# Reshaping a nanobody interface, mutation by mutation

Our target is a dinitrogenase iron-molybdenum cofactor biosynthesis domain-containing protein from Methanobacteriales.

Here is its sequence: MKIAVATSDQVNTDHFGRAKGFAIYQWDGDELEFVEYLPTNINPEEKHQWQKGLSILGDCEVIIAAQVGMKAKYGIKKANLKLVEEEGTVEEVLERFIKHEKFMSNL

And here is our starting nanobody: QVQLVESGGGLVQPGGSLRLSCAASGITGTILSMGWYRQAPGKQRELVARSVSPSITTYADSVKGRFTISRDNDKSTVYLQMNSLKPEDTAVYYCNIRILEPGARRPTDSWGQGTQVTVSS

In silico complex, binder last:
Amino acid sequence: MKIAVATSDQVNTDHFGRAKGFAIYQWDGDELEFVEYLPTNINPEEKHQWQKGLSILGDCEVIIAAQVGMKAKYGIKKANLKLVEEEGTVEEVLERFIKHEKFMSNL
Amino acid sequence: QVQLVESGGGLVQPGGSLRLSCAASGITGTILSMGWYRQAPGKQRELVARSVSPSITTYADSVKGRFTISRDNDKSTVYLQMNSLKPEDTAVYYCNIRILEPGARRPTDSWGQGTQVTVSS
């Protein structure tokens, strides 16, 4: 399972459409591994910047972001990706996500 | 430059316990994970325990329930508590830290010099 976390500083989650990039993690049900940071090349003077972020996440299954605009939520849903809207540090949001996933797998 | 110093290794009888420590200095990026690997004579280096965060940890099957990885609050030191030690745990134990440097896309690994653990009567 590939997980993308929207972040601009590698420490805190960020808004999906305004983040400078995504921290990509791989989770195999037991081990969580950082894969890479993918920059988005957003231009603040242009509209529809959330589409640039979504376009580089083609093999991800889960997106974690602090906030997501309504158009981006629709686009993520149409792409059949799981969205987790959650503020906090990258570490904190991953901890909560993995804990939830482990709990669900044990039911 | 990142420097890692392991300590706490030694000789112990089967069933005994040891606590390894790894002190990190010179960190200039984001810590992605900290962990312990080991290498026995004639074998490849293998993962023992790895921590992405205090609650996201991975253990080799051979050490689950016996070994515990932990980190201090400032993340500068990682520990490995080793209980119920067996002769098969005899190896050189290496500390590892994985860092994303500012502006980098890919992580960098740093390794300690290793500390010997010997489990023998």

Nothing here has been measured at the bench: every structure and every change in binding is a model's prediction.

## 1. p.Ser53His + p.Pro54Val

We begin in the binder's CDR2 loop. Ser53 rests against target Glu91 and Glu95, hydrogen bonding to the latter, while Pro54 grazes both. The predicted outcome for target engagement is a loss, so the starting design remains our reference, the best so far.

His53 now hydrogen bonds to Glu91, and the Val54 backbone to Glu95, but binder Ile56 leaves target Leu94. Perhaps the new bonds cannot repay that hydrophobic contact.

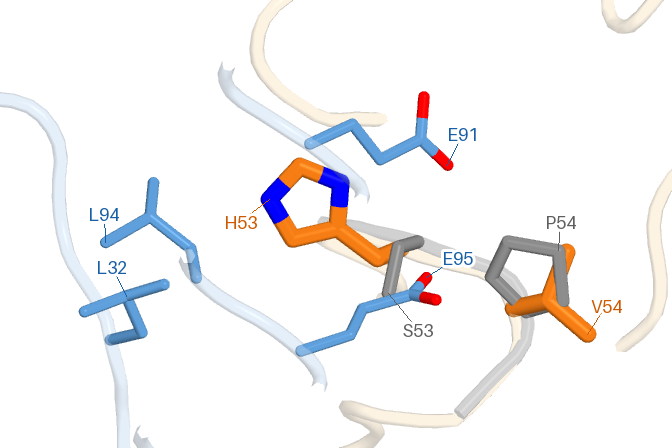
Here is p.Ser53His + p.Pro54Val, with old side chains in gray, new ones in orange, and target Glu91, Leu94 and Glu95 in blue. Each close-up shows one of several predicted models, with close polar atoms joined by dashes; the text counts only contacts that most of the models share.

## 2. p.Leu32Trp

In CDR1, the binder's Leu32 lies against target Phe34. With tryptophan there, predicted affinity falls sharply. The model cannot place the binder with confidence, so we have no new contacts to read. The indole may simply be too large.

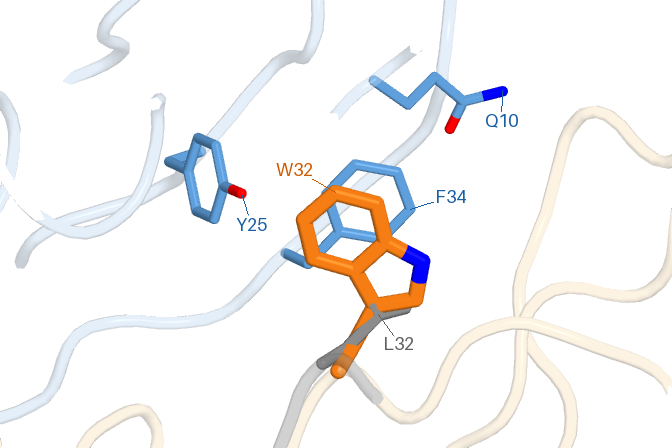
We see p.Leu32Trp beside target Gln10, Tyr25 and Phe34.

## 3. p.Arg98Glu

Now we reverse a charge in CDR3, where Arg98 forms a salt bridge with target Glu33. This variant is predicted to bind more tightly than the reference, and replaces it.

Glu98 only brushes target Phe34. Elsewhere, binder Thr30 meets target Gln10, and the backbone of binder Ser55 hydrogen bonds to target Glu95. The binder may settle differently, but local contacts don't explain why giving up a salt bridge helps.

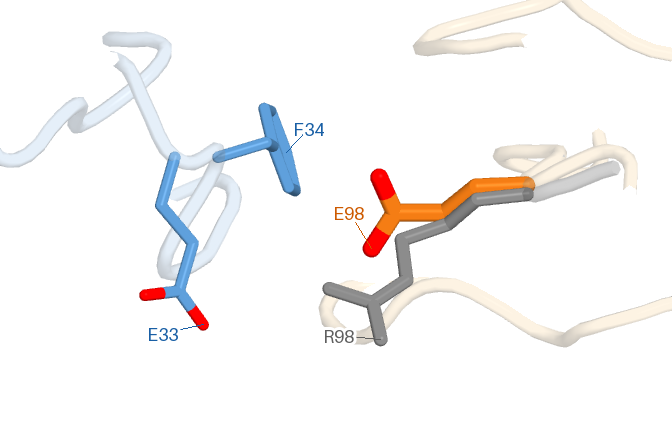
This is p.Arg98Glu with target Glu33 and Phe34.

## 4. p.Arg50Phe + p.Pro54Leu

Binder Arg50 pairs with target Glu31 and hydrogen bonds to the backbone of target Leu32; Pro54 skims the target helix. We model hydrophobic replacements for both, and they appear to impair binding severely.

No reliable pose emerges. Phenylalanine cannot supply arginine's polar bonds, a plausible cost, though Leu54 may contribute.

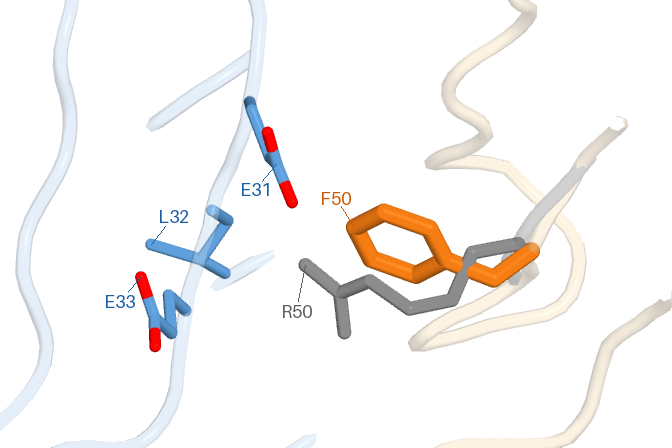
Overlaid on the reference pose, p.Arg50Phe appears with target Glu31, Leu32 and Glu33.

## 5. p.Thr58Asn + p.Arg105Lys

Binder Thr58 leans on target Glu31. In CDR3, Arg105 makes a salt bridge to target Glu36, bonds backbone to backbone with Tyr37, and rests on Pro39. The computed outcome is a large loss.

The binder's placement becomes uncertain. Lysine keeps the charge but may lack the reach and flat guanidinium surface needed here, although this pair alone cannot separate the mutations.

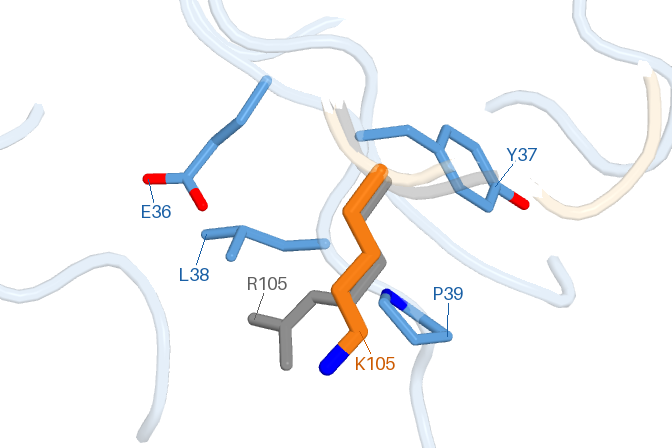
Target Glu36, Tyr37 and Pro39 accompany p.Arg105Lys.

## 6. p.Ser53Lys + p.Thr58Gln

Next we lengthen two binder side chains: Ser53, against target Glu91 and Glu95, and Thr58, against target Glu31. With both mutations, modeled affinity drops steeply.

We get no trustworthy complex. Lysine beside two glutamates sounds attractive, but space may matter more than charge, or Gln58 may be the problem.

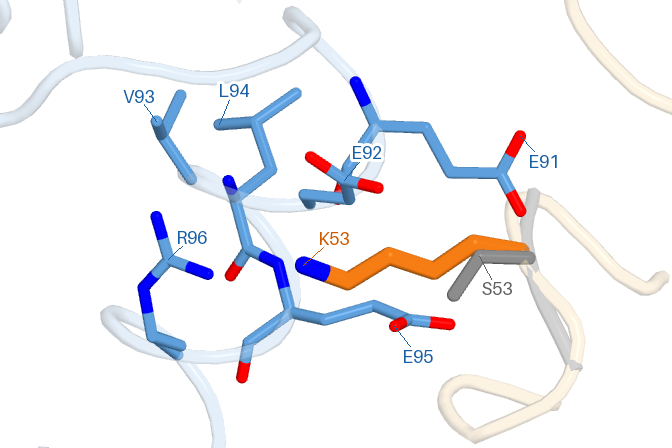
On the reference pose, we view p.Ser53Lys with target Glu91 through Arg96.

## 7. p.Val52Leu + p.Pro107Ile

Binder Val52 touches target Leu32, and binder Pro107 sits on target Phe34. Both replacements stay hydrophobic. The prediction is a far looser binder than the reference.

Without a dependable pose, we can only suggest that leucine crowds a snug contact, or that branched isoleucine distorts CDR3.

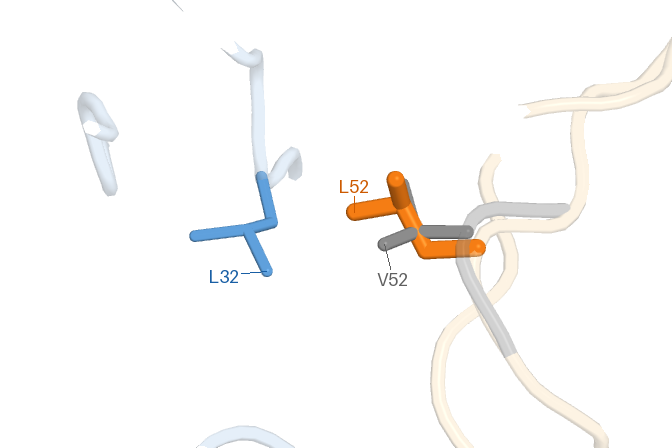
Here p.Val52Leu is superimposed on the reference pose beside target Leu32.

## 8. p.Arg106Val + p.Pro107Val

Binder Arg106 forms a salt bridge with target Glu36, next to Pro107 on target Phe34. We model valine at both positions, and binding appears to suffer greatly.

The contacts are unresolved. Valine cannot pair with a glutamate, and consecutive beta-branched residues could also reshape the loop.

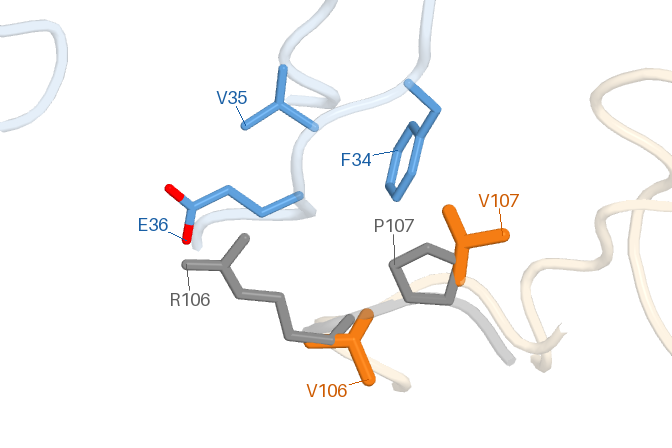
We see p.Arg106Val + p.Pro107Val with target Phe34, Val35 and Glu36.

## 9. p.Thr30Val + p.Thr58Asn

Asparagine returns at binder position 58, where threonine contacts target Glu31. Its partner mutation replaces Thr30, which lies against target Gln10. The predicted outcome is an improvement, and both join Glu98 in the reference.

Asn58 keeps the Glu31 contact and hydrogen bonds to the backbone of target Asp30. Val30 only skims target Asp9, Gln10 and Val11, and binder Arg50 loses its salt bridge. The amide's new bond may drive the gain, though neither mutation is isolated. Looking back, Lys105 becomes the likelier culprit in variant 5.

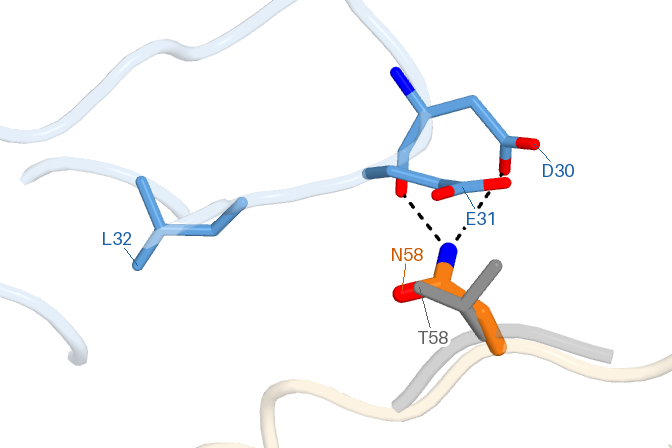
This is p.Thr58Asn with target Asp30, Glu31 and Leu32.

## 10. p.Leu32Tyr + p.Ser53Pro

We revisit binder Leu32, on target Phe34, and binder Ser53, bonded to target Glu95. With tyrosine and proline, expected affinity plunges.

The model finds no convincing arrangement. Tyrosine may crowd its site, as we suspected of tryptophan, while proline just before Pro54 could strain CDR2.

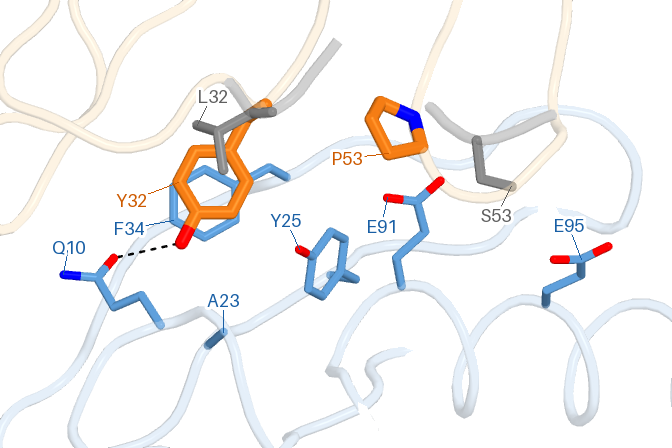
Target Tyr25, Phe34, Glu91 and Glu95 appear with p.Leu32Tyr + p.Ser53Pro.

## 11. p.Arg50Ile + p.Pro54Met

Binder Arg50 still hydrogen bonds to the backbone of target Leu32, and Pro54 just reaches target Glu91 and Glu95. We compute much weaker binding for this variant than for the reference.

Its pose is unreliable. Since the reference manages without Arg50's salt bridge, the backbone bond may be what isoleucine misses, though Met54 clouds that inference.

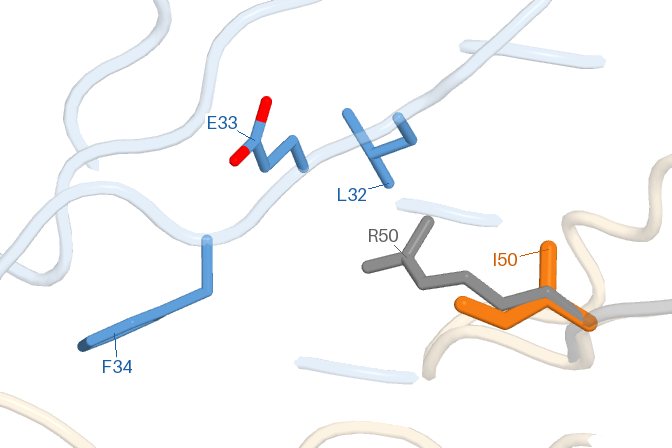
Laid over the reference pose, p.Arg50Ile appears with target Leu32, Glu33 and Phe34.

## 12. p.Pro54Glu + p.Arg106Ser

Both binder residues currently make only glancing contacts, Pro54 with target Glu91 and Glu95, and Arg106 with target Glu36. We model the pair, and it appears to weaken binding drastically.

No clear complex results. Adding an acid and removing a base, both near target glutamates, is plausibly poor electrostatics.

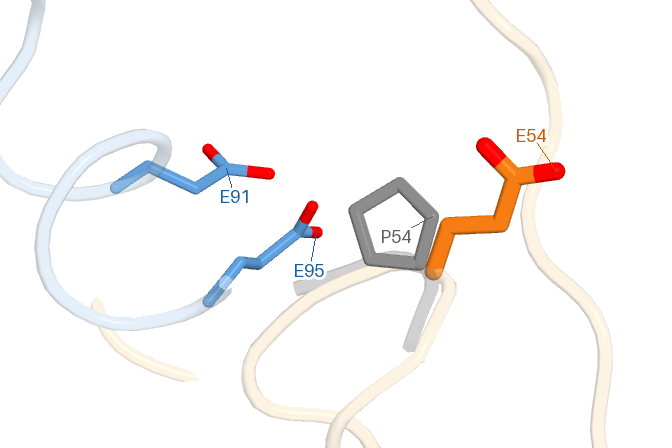
Here is p.Pro54Glu with target Glu91 and Glu95.

## 13. p.Ser53Ala + p.Pro107Gln

This variant removes the binder's Ser53 hydroxyl, which bonds to target Glu95, and the Pro107 ring, which rests on target Phe34. The predicted outcome for engagement is a gain, and we carry both mutations forward.

Ala53 still nestles against Glu91 and Glu95, so serine's bond looks dispensable. Gln107 keeps the Phe34 contact and adds a hydrogen bond to that residue's backbone. Again an amide finds target backbone, a likely benefit, though we cannot divide the credit.

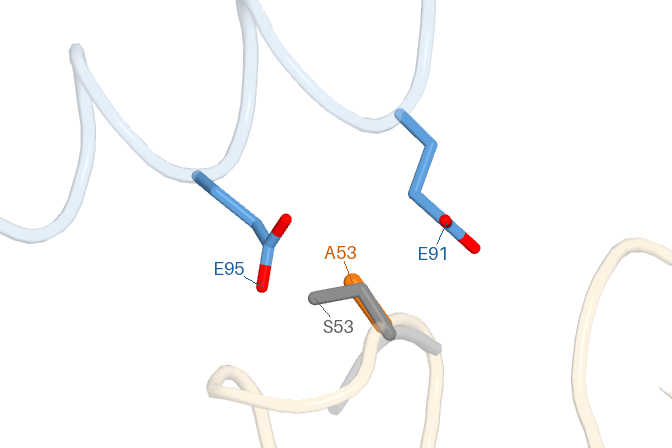
We see p.Ser53Ala beside target Glu91 and Glu95.

## 14. p.Arg50Leu + p.Ala53Tyr

Binder Arg50 holds the backbone of target Leu32, while Ala53 faces the helix glutamates. With leucine and tyrosine, computed affinity falls a long way.

We cannot trust the pose. Leucine forfeits a hydrogen bond and tyrosine adds bulk against the helix; either might suffice.

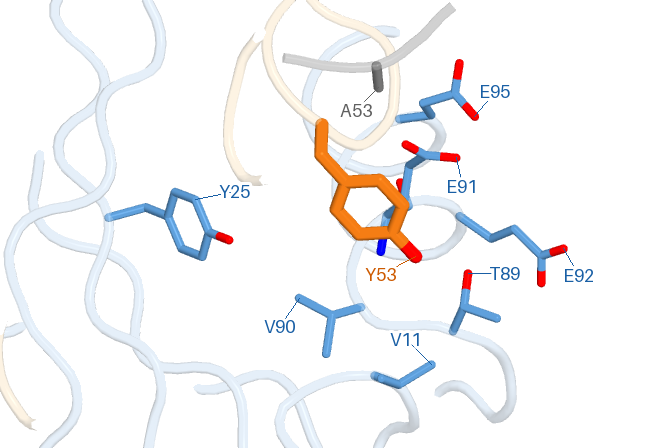
On the reference pose, p.Ala53Tyr appears with target Val11, Tyr25, Glu91 and Glu95.

## 15. p.Leu100Thr

In CDR3, Leu100 lies against target Gln10 and Phe34. Threonine is smaller and more polar. The variant is predicted to bind far more loosely than the reference.

Thr100 loses Phe34 and scarcely reaches Gln10, and binder Gln107 loses its bond to the Phe34 backbone. Leucine therefore seems both to fill a hydrophobic space and to steady the loop.

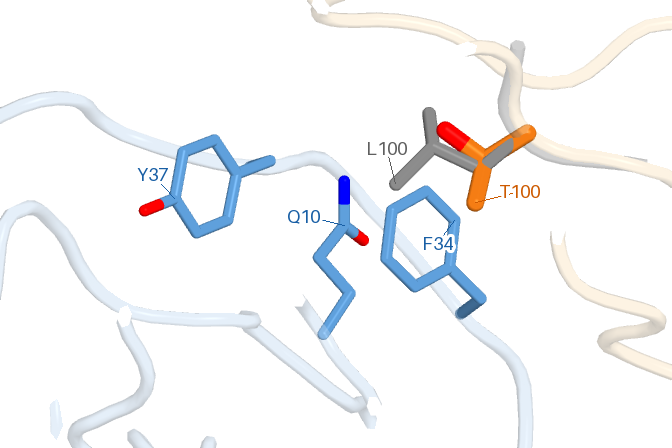
This is p.Leu100Thr with target Gln10, Phe34 and Tyr37.

## 16. p.Pro54His + p.Arg105Trp

Binder Pro54 now rests on target Glu91, while Arg105 keeps its backbone bond with target Tyr37 and its contact with Pro39. We model two aromatic replacements, and they appear to damage binding badly.

The placement is doubtful. Tryptophan might disturb the backbone pairing, or CDR2 might need proline's rigidity.

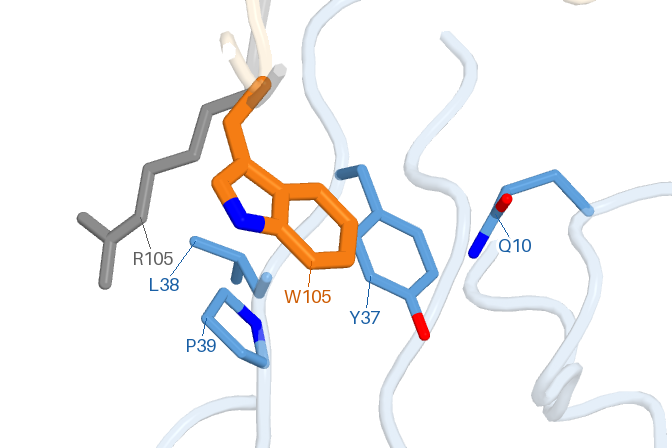
Superimposed on the reference pose, p.Arg105Trp appears with target Gln10, Tyr37 and Pro39.

## 17. p.Leu100Phe

We return to binder Leu100, against target Gln10 and Phe34, with a larger hydrophobic residue. The modeled outcome is a heavy loss.

There is no credible pose to inspect. Taken with threonine, this suggests that the site selects for leucine's size and shape as well as its hydrophobicity.

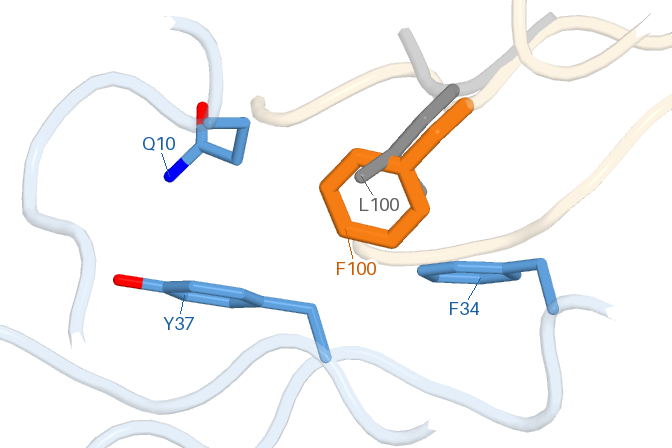
We overlay p.Leu100Phe on the reference pose with target Gln10, Phe34 and Tyr37.

## 18. p.Gln107Phe

Binder Gln107 both touches target Phe34 and bonds to its backbone. With phenylalanine, predicted affinity drops markedly.

The model settles on no firm geometry. Ring stacking is conceivable, but the lost amide bond and added bulk probably outweigh it.

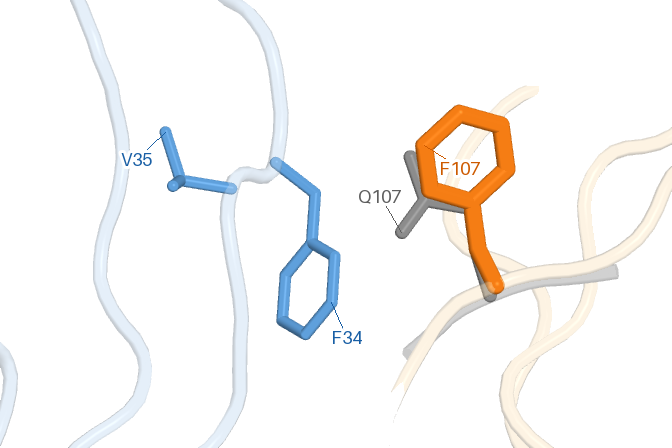
Target Phe34 and Val35 accompany p.Gln107Phe.

## 19. p.Val30Asn + p.Ala53Lys

Binder Val30 lightly touches target Asp9, Gln10 and Val11, and Ala53 sits against target Glu91 and Glu95. The prediction is much looser binding than the reference.

The new contacts are unknown. Lys53 has now fared poorly with two different partners, which points toward crowding at the helix without clearing Asn30.

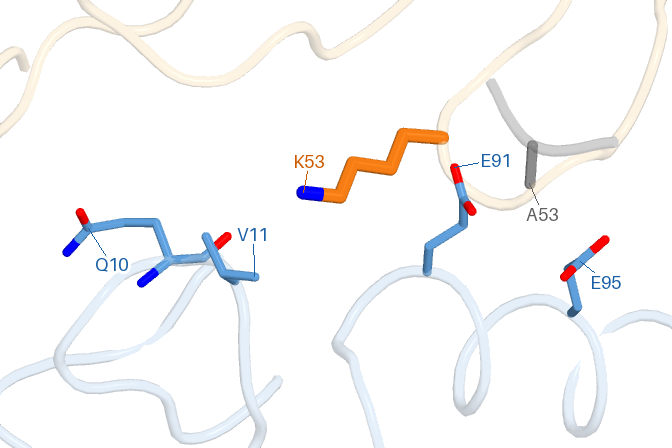
On the reference pose, we view p.Ala53Lys with target Gln10, Val11, Glu91 and Glu95.

## What this target wants

Our best design is variant 13, carrying p.Thr30Val + p.Ser53Ala + p.Thr58Asn + p.Arg98Glu + p.Pro107Gln. It is predicted to bind far better than the starting nanobody, with a confidently modeled interface.

Here is its sequence: QVQLVESGGGLVQPGGSLRLSCAASGITGVILSMGWYRQAPGKQRELVARSVAPSITNYADSVKGRFTISRDNDKSTVYLQMNSLKPEDTAVYYCNIEILEPGARRQTDSWGQGTQVTVSS

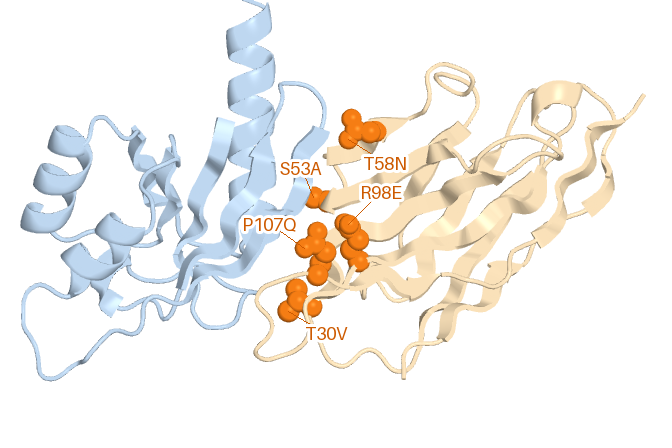
The whole final complex shows the target in pale blue, the binder in pale orange, and the mutated side chains as orange spheres.

So what do the predictions favor? First, closely fitted aliphatic side chains. Binder Leu32 and Leu100 meet target Phe34, while binder Val52 and Ile56 cover target Leu32, with Ile56 also reaching Leu94 and Ile98 on the helix.

Second, they favor hydrogen bonds to the target's backbone: binder Asn58 to Asp30, Arg50 to Leu32, Gln107 to Phe34, and the Arg105 backbone to Tyr37.

Third, they favor compact residues against target Glu91 and Glu95, here binder Ala53, Pro54 and Ser55. Charge depends on location: framework Arg71 and Lys75 form salt bridges with target Glu91, yet binder position 98 does better with glutamate than arginine.

The predictions argue most directly against tryptophan at binder position 32, threonine or phenylalanine at 100, and phenylalanine at 107. More tentatively, because those mutations come in pairs, they discourage bulk at 53 and replacing Arg50, Pro54, Arg105 or Arg106.